The target is a phage tail assembly protein from Thermodesulfobacteriota, possibly a single domain of it. The site is helical and mixes hydrophobic side chains with polar and charged ones. The binder is a nanobody, and each chain is numbered sequentially. All structures and outcomes here are computed predictions, with nothing measured in an assay.

Target sequence: MRTVDIELKYPVTVDGHEYKKLSMRAPKVRDQIVAQKASGKEEMELTLFANLCEITPDVLEELELADYSQLHSAYHDFLS

Starting nanobody: QVQLQESGGGLVQAGSSLRLACAATGSSSLIIRMGWYRQAPGKQRGMVAIITHKGNTKYADSVKGRFTISRDNAKNTVYLQMNSLKPEDTATYYCHAVEFDPFGPGGEGDHYWGQGTQVTVSS

This is the structural model for those sequences.
């Protein structure tokens, strides 16, 4: 299973658990299908990344935008 | 949504330099690629230089070694340093940007174009 590690510049704590690093697995067609069941473009994207990183969307919602941008870059790299 | 604001064009003599800038504002997503295209009267719009958010670049053969594209990701701003300008570089230069969309083909979302800035190189 292909994965990439994303080191957070600004670690977050959610429900008492600190996240310093996220690990994103390569997206599959099923991941897009499942995420597209959410209502709204923003919720679809959060669901997709939460599933690929095996975390809750709450963790993503707490990220600084600079770190969230790293997830975009990582996802894009899998597509090449 | 995404708005592209170009600056830096003008009238110069052959052999001179110019630096173009283009700032992207209003994006809620990563801008995965930015670039410069140009169009002279009676010609088709053509790629001049492109740069990805990772810093990978591509240049038209006609500008290699003379033009340098660079990008400030924090400002979502792309620059084109144009050295050793020739009369054939005369054109309207357009900024281009591509937004990320994880559900789009190739991860690409919408494309955006600036209004263009004129570069005129006299001999």

Initially, the binder's CDR1 (L30, I32) and CDR2 (H53, K54) meet the target helix bearing H72, S73, H76 and D77. In CDR3, F100, P102 and F103 cover a surface that includes target M44, L48, F49 and Y75.

## Trial 1: S28I+G107S

S28I+G107S outperforms the starting design in silico, and both swaps are carried forward. In CDR1, S28 has no steady contact, and I28 only grazes target H72. In CDR3, G107 brushes target H76 and L79, whereas S107 rests against Y75 and hydrogen-bonds to H76. The added hydroxyl is a plausible source of the gain, but this trial cannot separate the swaps.

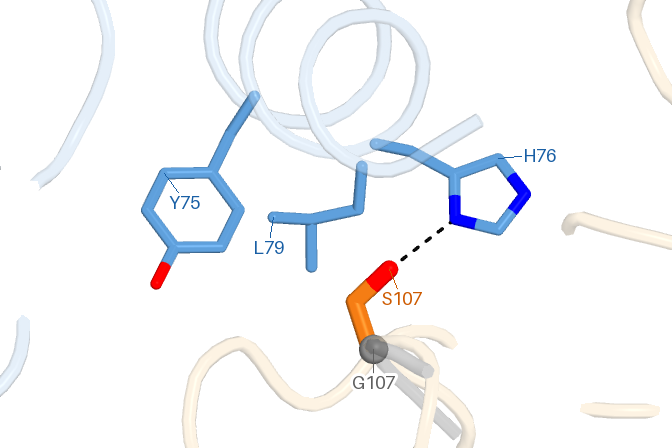
G107S beside target Y75, H76 and L79, with the old side chain gray, the new one orange and target residues blue. Here and below, any dashes link polar atoms that lie close in one sampled model; the description keeps to bonds found in a majority of the models.

## Trial 2: S29N

S29N is expected to hurt and is dropped. In CDR1, asparagine lies against target H72, which serine only skims, and binder D101 gains a salt bridge to target K41. These added contacts do not explain the decline.

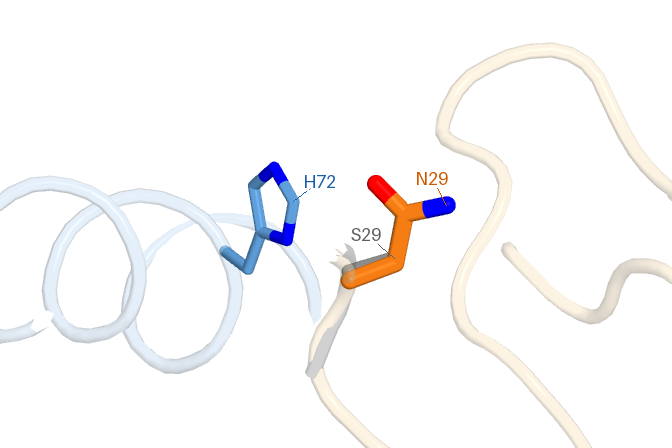
S29N beside target H72.

## Trial 3: S29H

With S29H the modelled interface improves, so the swap is kept. Histidine turns serine's faint touch on target H72 into fuller contact and hydrogen-bonds to target E45. The backbone of binder G106 also gains a hydrogen bond to target H76. Since asparagine contacts H72 without benefit, reaching the E45 carboxylate is the likelier advantage.

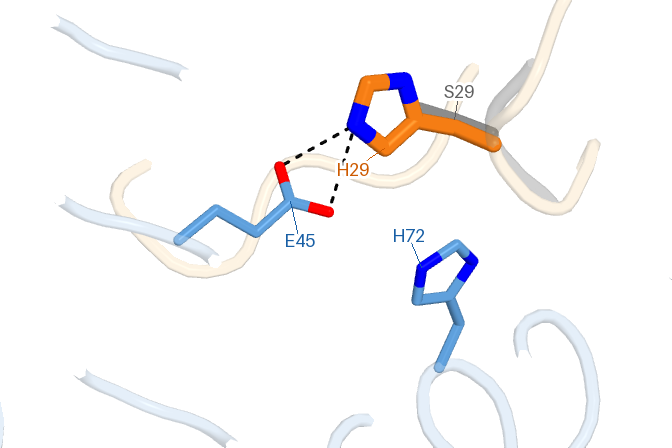
S29H with target E45 and H72.

## Trial 4: H29A+S107R

H29A+S107R greatly underperforms the best design so far and is discarded. The variant cannot be placed reliably on the target. Alanine lacks the ring that bonds to target E45, and arginine is far longer than the serine fitted against target Y75 and H76. Either could be responsible.

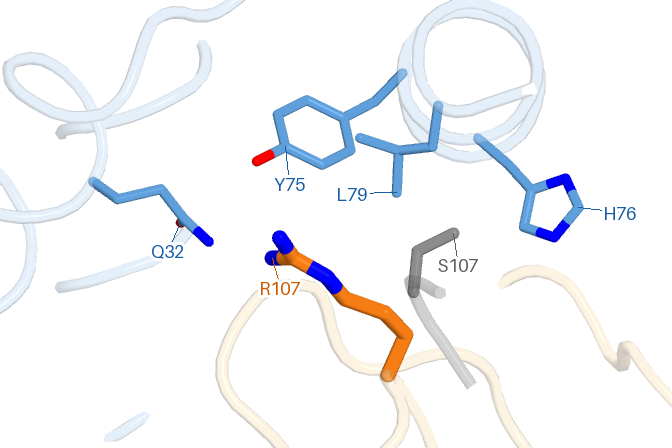
S107R near target Q32, Y75, H76 and L79.

## Trial 5: P102L

The modelled interface deteriorates sharply with P102L, and proline stays. P102 sits against target E45, L48 and Y75, with its backbone hydrogen-bonded to Q32 and Y75, while the leucine variant has no dependable pose. Leucine is also hydrophobic, so proline's compact ring and its restraint of CDR3 probably matter.

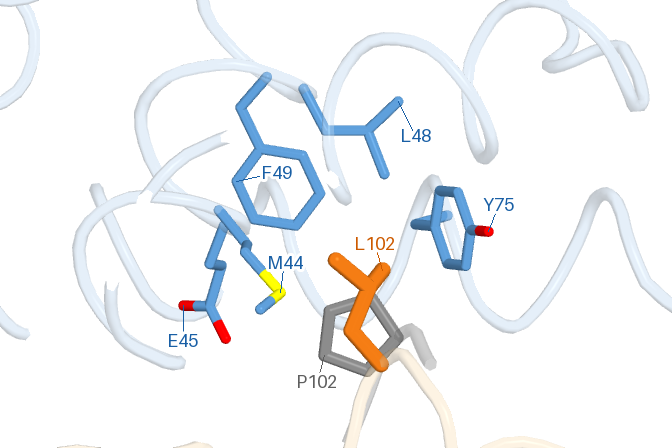
P102L among target M44, E45, L48, F49 and Y75.

## Trial 6: F103S+S107R

F103S+S107R is expected to hurt badly, and neither swap is retained. Its binding mode is uncertain. In CDR3, serine replaces a ring spanning target Q32, A35, Q36, M44, E45 and L48, while arginine replaces the small hydrogen-bonding partner of target H76. Their effects cannot be told apart here.

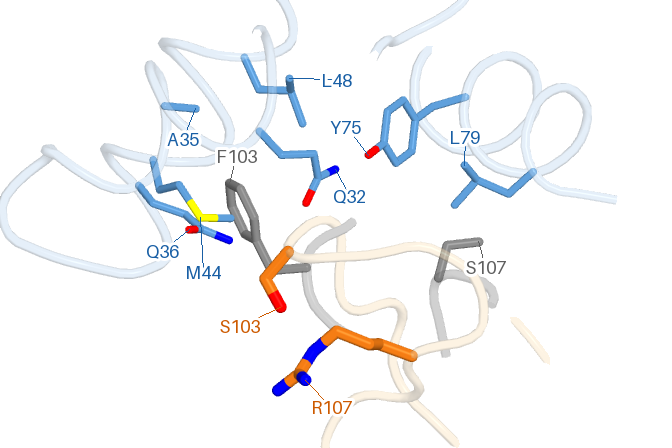
F103S+S107R with target Q32, A35, Q36, M44, L48, Y75 and L79.

## Trial 7: I28K+H53K

In silico, I28K+H53K falls far below the best design so far and is set aside. No convincing complex emerges. Before the swaps, I28 lies against target L65, and H53 in CDR2 hydrogen-bonds to target S73 and touches H76. A flexible, charged lysine may suit either spot poorly.

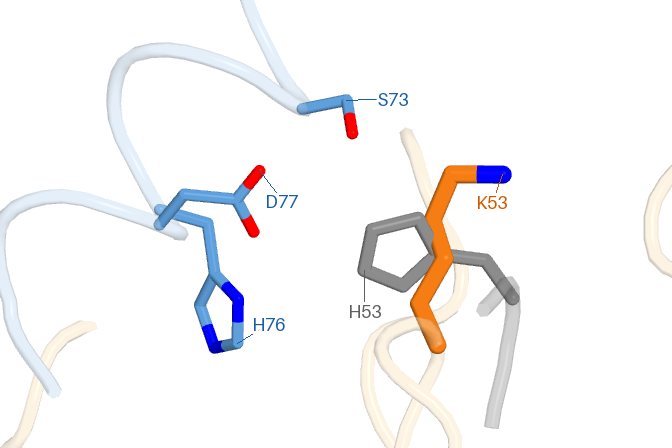
H53K near target S73, H76 and D77.

## Trial 8: F100Y

F100Y underperforms by a wide margin in silico, so phenylalanine remains. F100 nestles among target F49, H72, Y75 and H76, but the tyrosine variant finds no trustworthy position. The only addition is a hydroxyl, which suggests that this aromatic pocket lacks room or a partner for it.

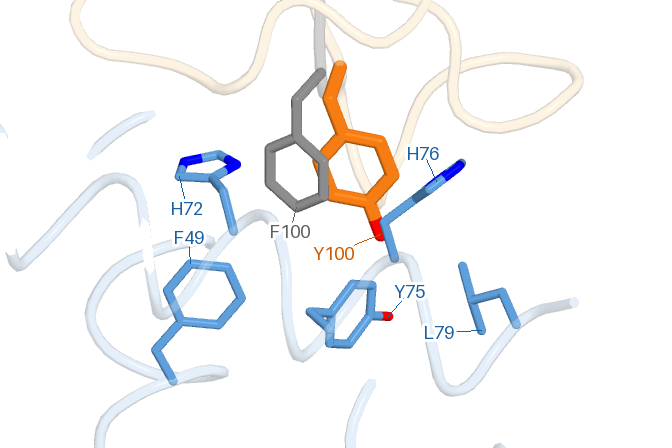
F100Y among target F49, H72, Y75, H76 and L79.

## Trial 9: L30T

L30T makes the modelled interface deteriorate markedly and is not kept. L30 in CDR1 covers target H72 and S73, with a backbone hydrogen bond to H72. Threonine hydrogen-bonds to target S69 and H72 and still touches H72, but leaves S73, while binder F100 loses contact with target H76. The extra polar bond apparently cannot replace leucine's nonpolar bulk.

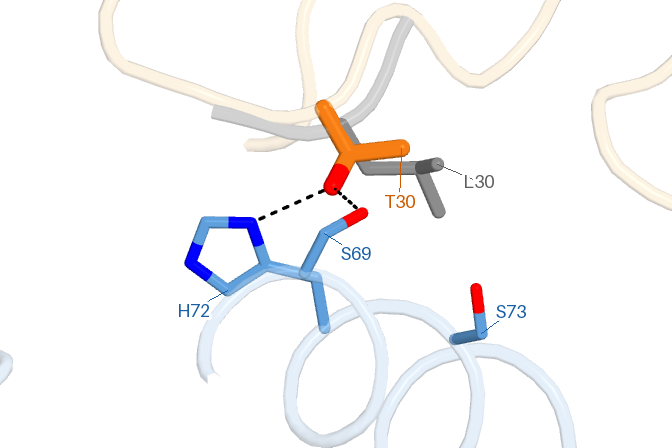
L30T beside target S69, H72 and S73.

## Trial 10: F100A

A large loss is predicted for F100A, which is dropped. Of phenylalanine's target partners, alanine keeps only H72. Binder P102 picks up target F49 and H72, but the backbone hydrogen bonds from L30 to target H72 and G106 to target H76 vanish, as does S107's contact with target Y75. The ring seems both to fill the pocket and to position the surrounding loops.

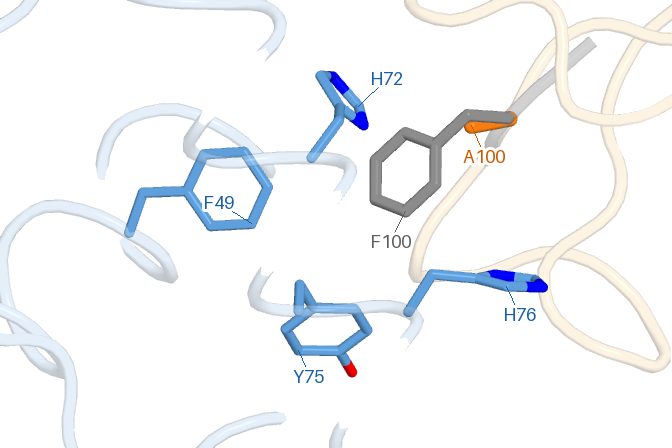
F100A among target F49, H72, Y75 and H76.

## Trial 11: I32L

I32L outperforms the best design so far in silico and is carried forward. Both isomers lie against target H76 from CDR1, and the new contact appears elsewhere, between binder P102 and target F49. Moving the side-chain branch may let the loops settle better, though the local contacts do not show how.

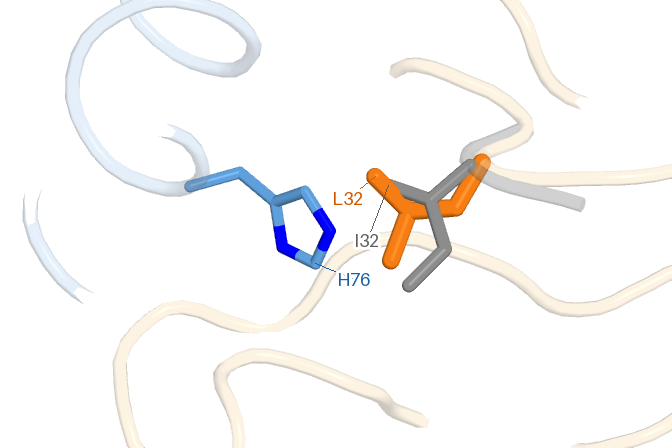
I32L beside target H76.

## Trial 12: F103S

On its own, F103S is expected to hurt severely, and phenylalanine is retained. The ring's broad contact, including target A35, M44 and L48, gives way to an unresolved binding mode. Serine is presumably too small and polar to cover this patch. This swap could account for the result of trial 6 without any contribution from S107R.

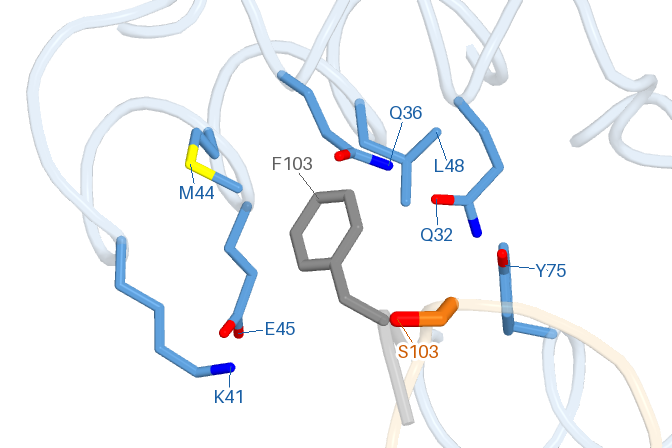
F103S, with the variant laid onto the earlier design's pose, near target Q32, Q36, K41, M44, E45, L48 and Y75.

## Trial 13: S107G

The modelled interface deteriorates strongly when S107G restores the original glycine, so serine stays. Its contact with target Y75 and hydrogen bond to H76 dwindle to a light touch on H76 and L79. Binder G106 also loses its bond to target H76, and I28 leaves target L65. Serine likely anchors this stretch of CDR3, supporting a role for it in the gain of trial 1.

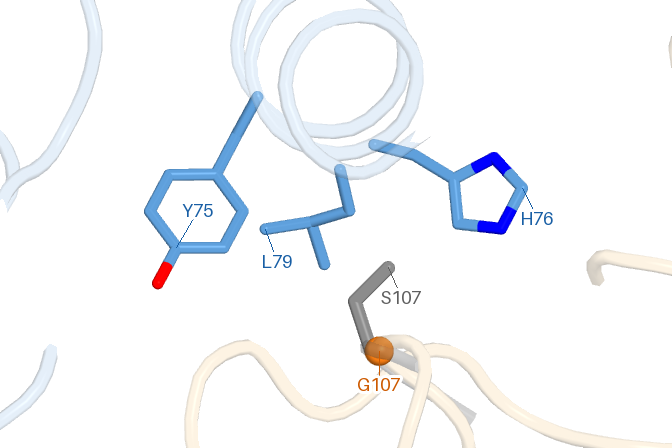
S107G beside target Y75, H76 and L79.

## Trial 14: L30I+S107R

L30I+S107R substantially underperforms in silico and is discarded, with no reliable placement on the target. L30 by now spans target S69, H72 and S73, and isoleucine's branch near the backbone may fit there less well. Arginine may equally disrupt the contacts of S107 with target Y75 and H76, so the cause remains open.

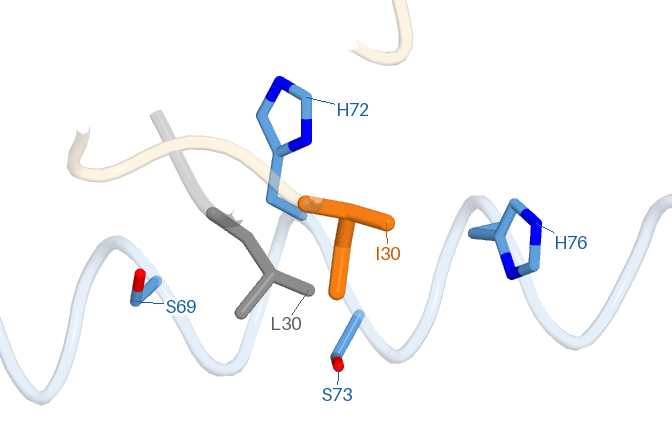
L30I near target S69, H72, S73 and H76.

## Trial 15: F100Y+D101Y

F100Y+D101Y is expected to hurt considerably and is not adopted. The complex is too uncertain for its contacts to be read. D101 in CDR3 forms a salt bridge with target K41 in the best design so far, which neutral tyrosine cannot do. However, F100Y already does poorly alone, so the cost of D101Y is unknown.

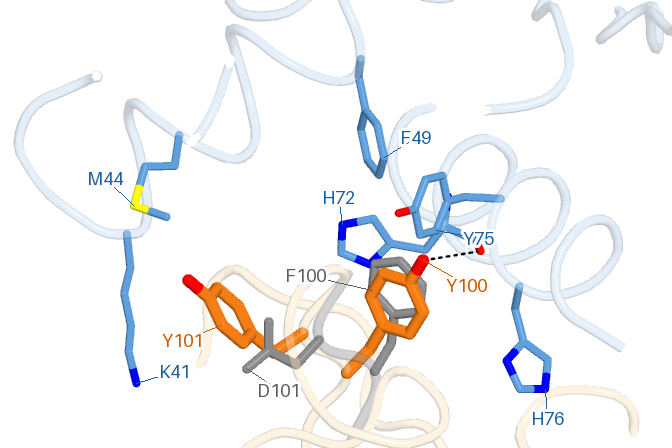
F100Y+D101Y with target K41, M44, F49, H72, Y75 and H76.

## Trial 16: H53D+P102V

With H53D+P102V the modelled interface deteriorates steeply, and both swaps are dropped. No credible pose remains. Aspartate replaces the histidine bonded to target S73 and may be repelled by nearby target D77. Valine, like leucine before it, lacks the proline ring that sits against target L48, F49 and Y75. Either change could suffice.

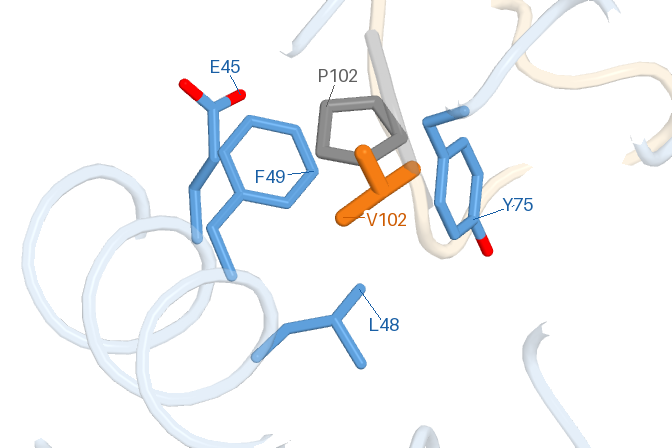
P102V among target E45, L48, F49 and Y75.

## Trial 17: H29T

H29T heavily underperforms the best design so far in silico, and histidine is kept. Threonine still touches target H72 but loses both the hydrogen bond and the close contact with target E45, while binder P102 parts from target F49. As with asparagine, touching H72 without reaching E45 appears insufficient.

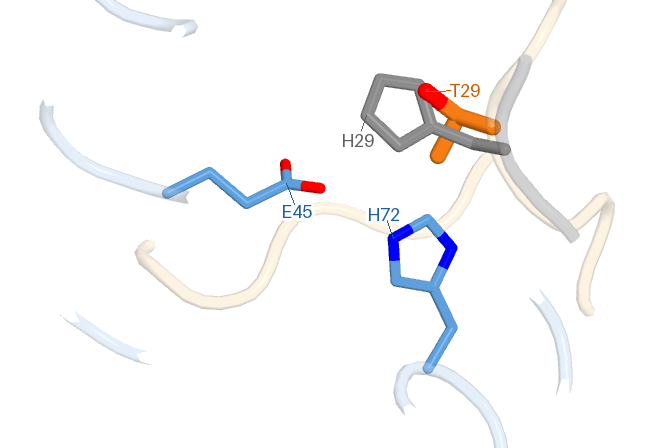
H29T with target E45 and H72.

## Trial 18: F100L+D101G

The prediction for F100L+D101G is a large deterioration, and neither swap is carried forward. The variant's position on the target is undetermined. Leucine lacks the flat ring that fits among target F49, H72, Y75 and H76. Glycine removes the salt bridge to target K41 and may loosen CDR3. Neither effect is isolated.

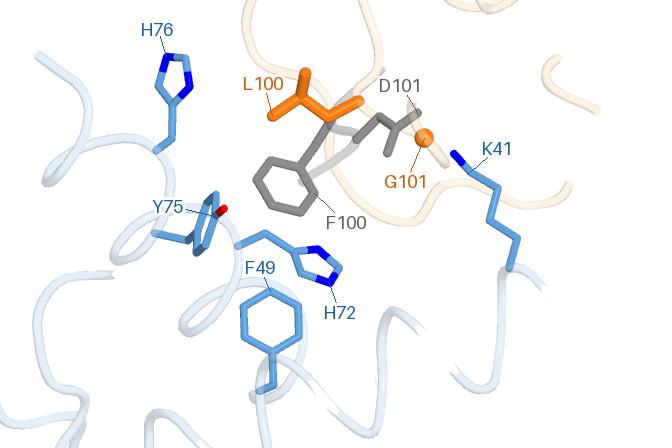
F100L+D101G, with the variant laid onto the earlier design's pose, near target K41, F49, H72, Y75 and H76.

## Final design

The best design overall is that of trial 11, carrying S28I+S29H+I32L+G107S. It far outperforms the start in silico, and its interface is predicted with confidence.

Final nanobody: QVQLQESGGGLVQAGSSLRLACAATGSIHLILRMGWYRQAPGKQRGMVAIITHKGNTKYADSVKGRFTISRDNAKNTVYLQMNSLKPEDTATYYCHAVEFDPFGPGSEGDHYWGQGTQVTVSS

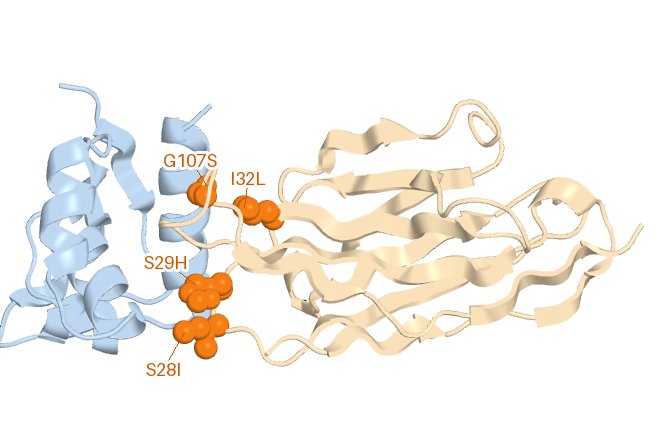
The whole final complex, with the target pale blue, the binder pale orange and side chains that differ from the start as orange spheres.

## What this target wants

The predictions favor a CDR3 core of F100, P102 and F103. Position 100 needs a plain aromatic ring among target F49, H72, Y75 and H76. Position 102 prefers proline against target L48 and Y75, and position 103 a large hydrophobic side chain over target A35, M44 and L48.

Around this core, they favor histidine at 29 to reach target E45, serine at 107 to hydrogen-bond with target H76, and leucines at 30 and 32 along the helix bearing target H72 and H76. Binder I28, H53, K54 and D101 meet target L65, S73, D77 and K41, respectively, but none is tested alone.

The swaps predicted to be worth avoiding are those that shrink either phenylalanine, add a hydroxyl at 100, replace proline with leucine at 102, put threonine at 29 or 30 or asparagine at 29, or return 107 to glycine. Arginine at 107 appears only in poorly performing pairs, so it is suspect but unproven.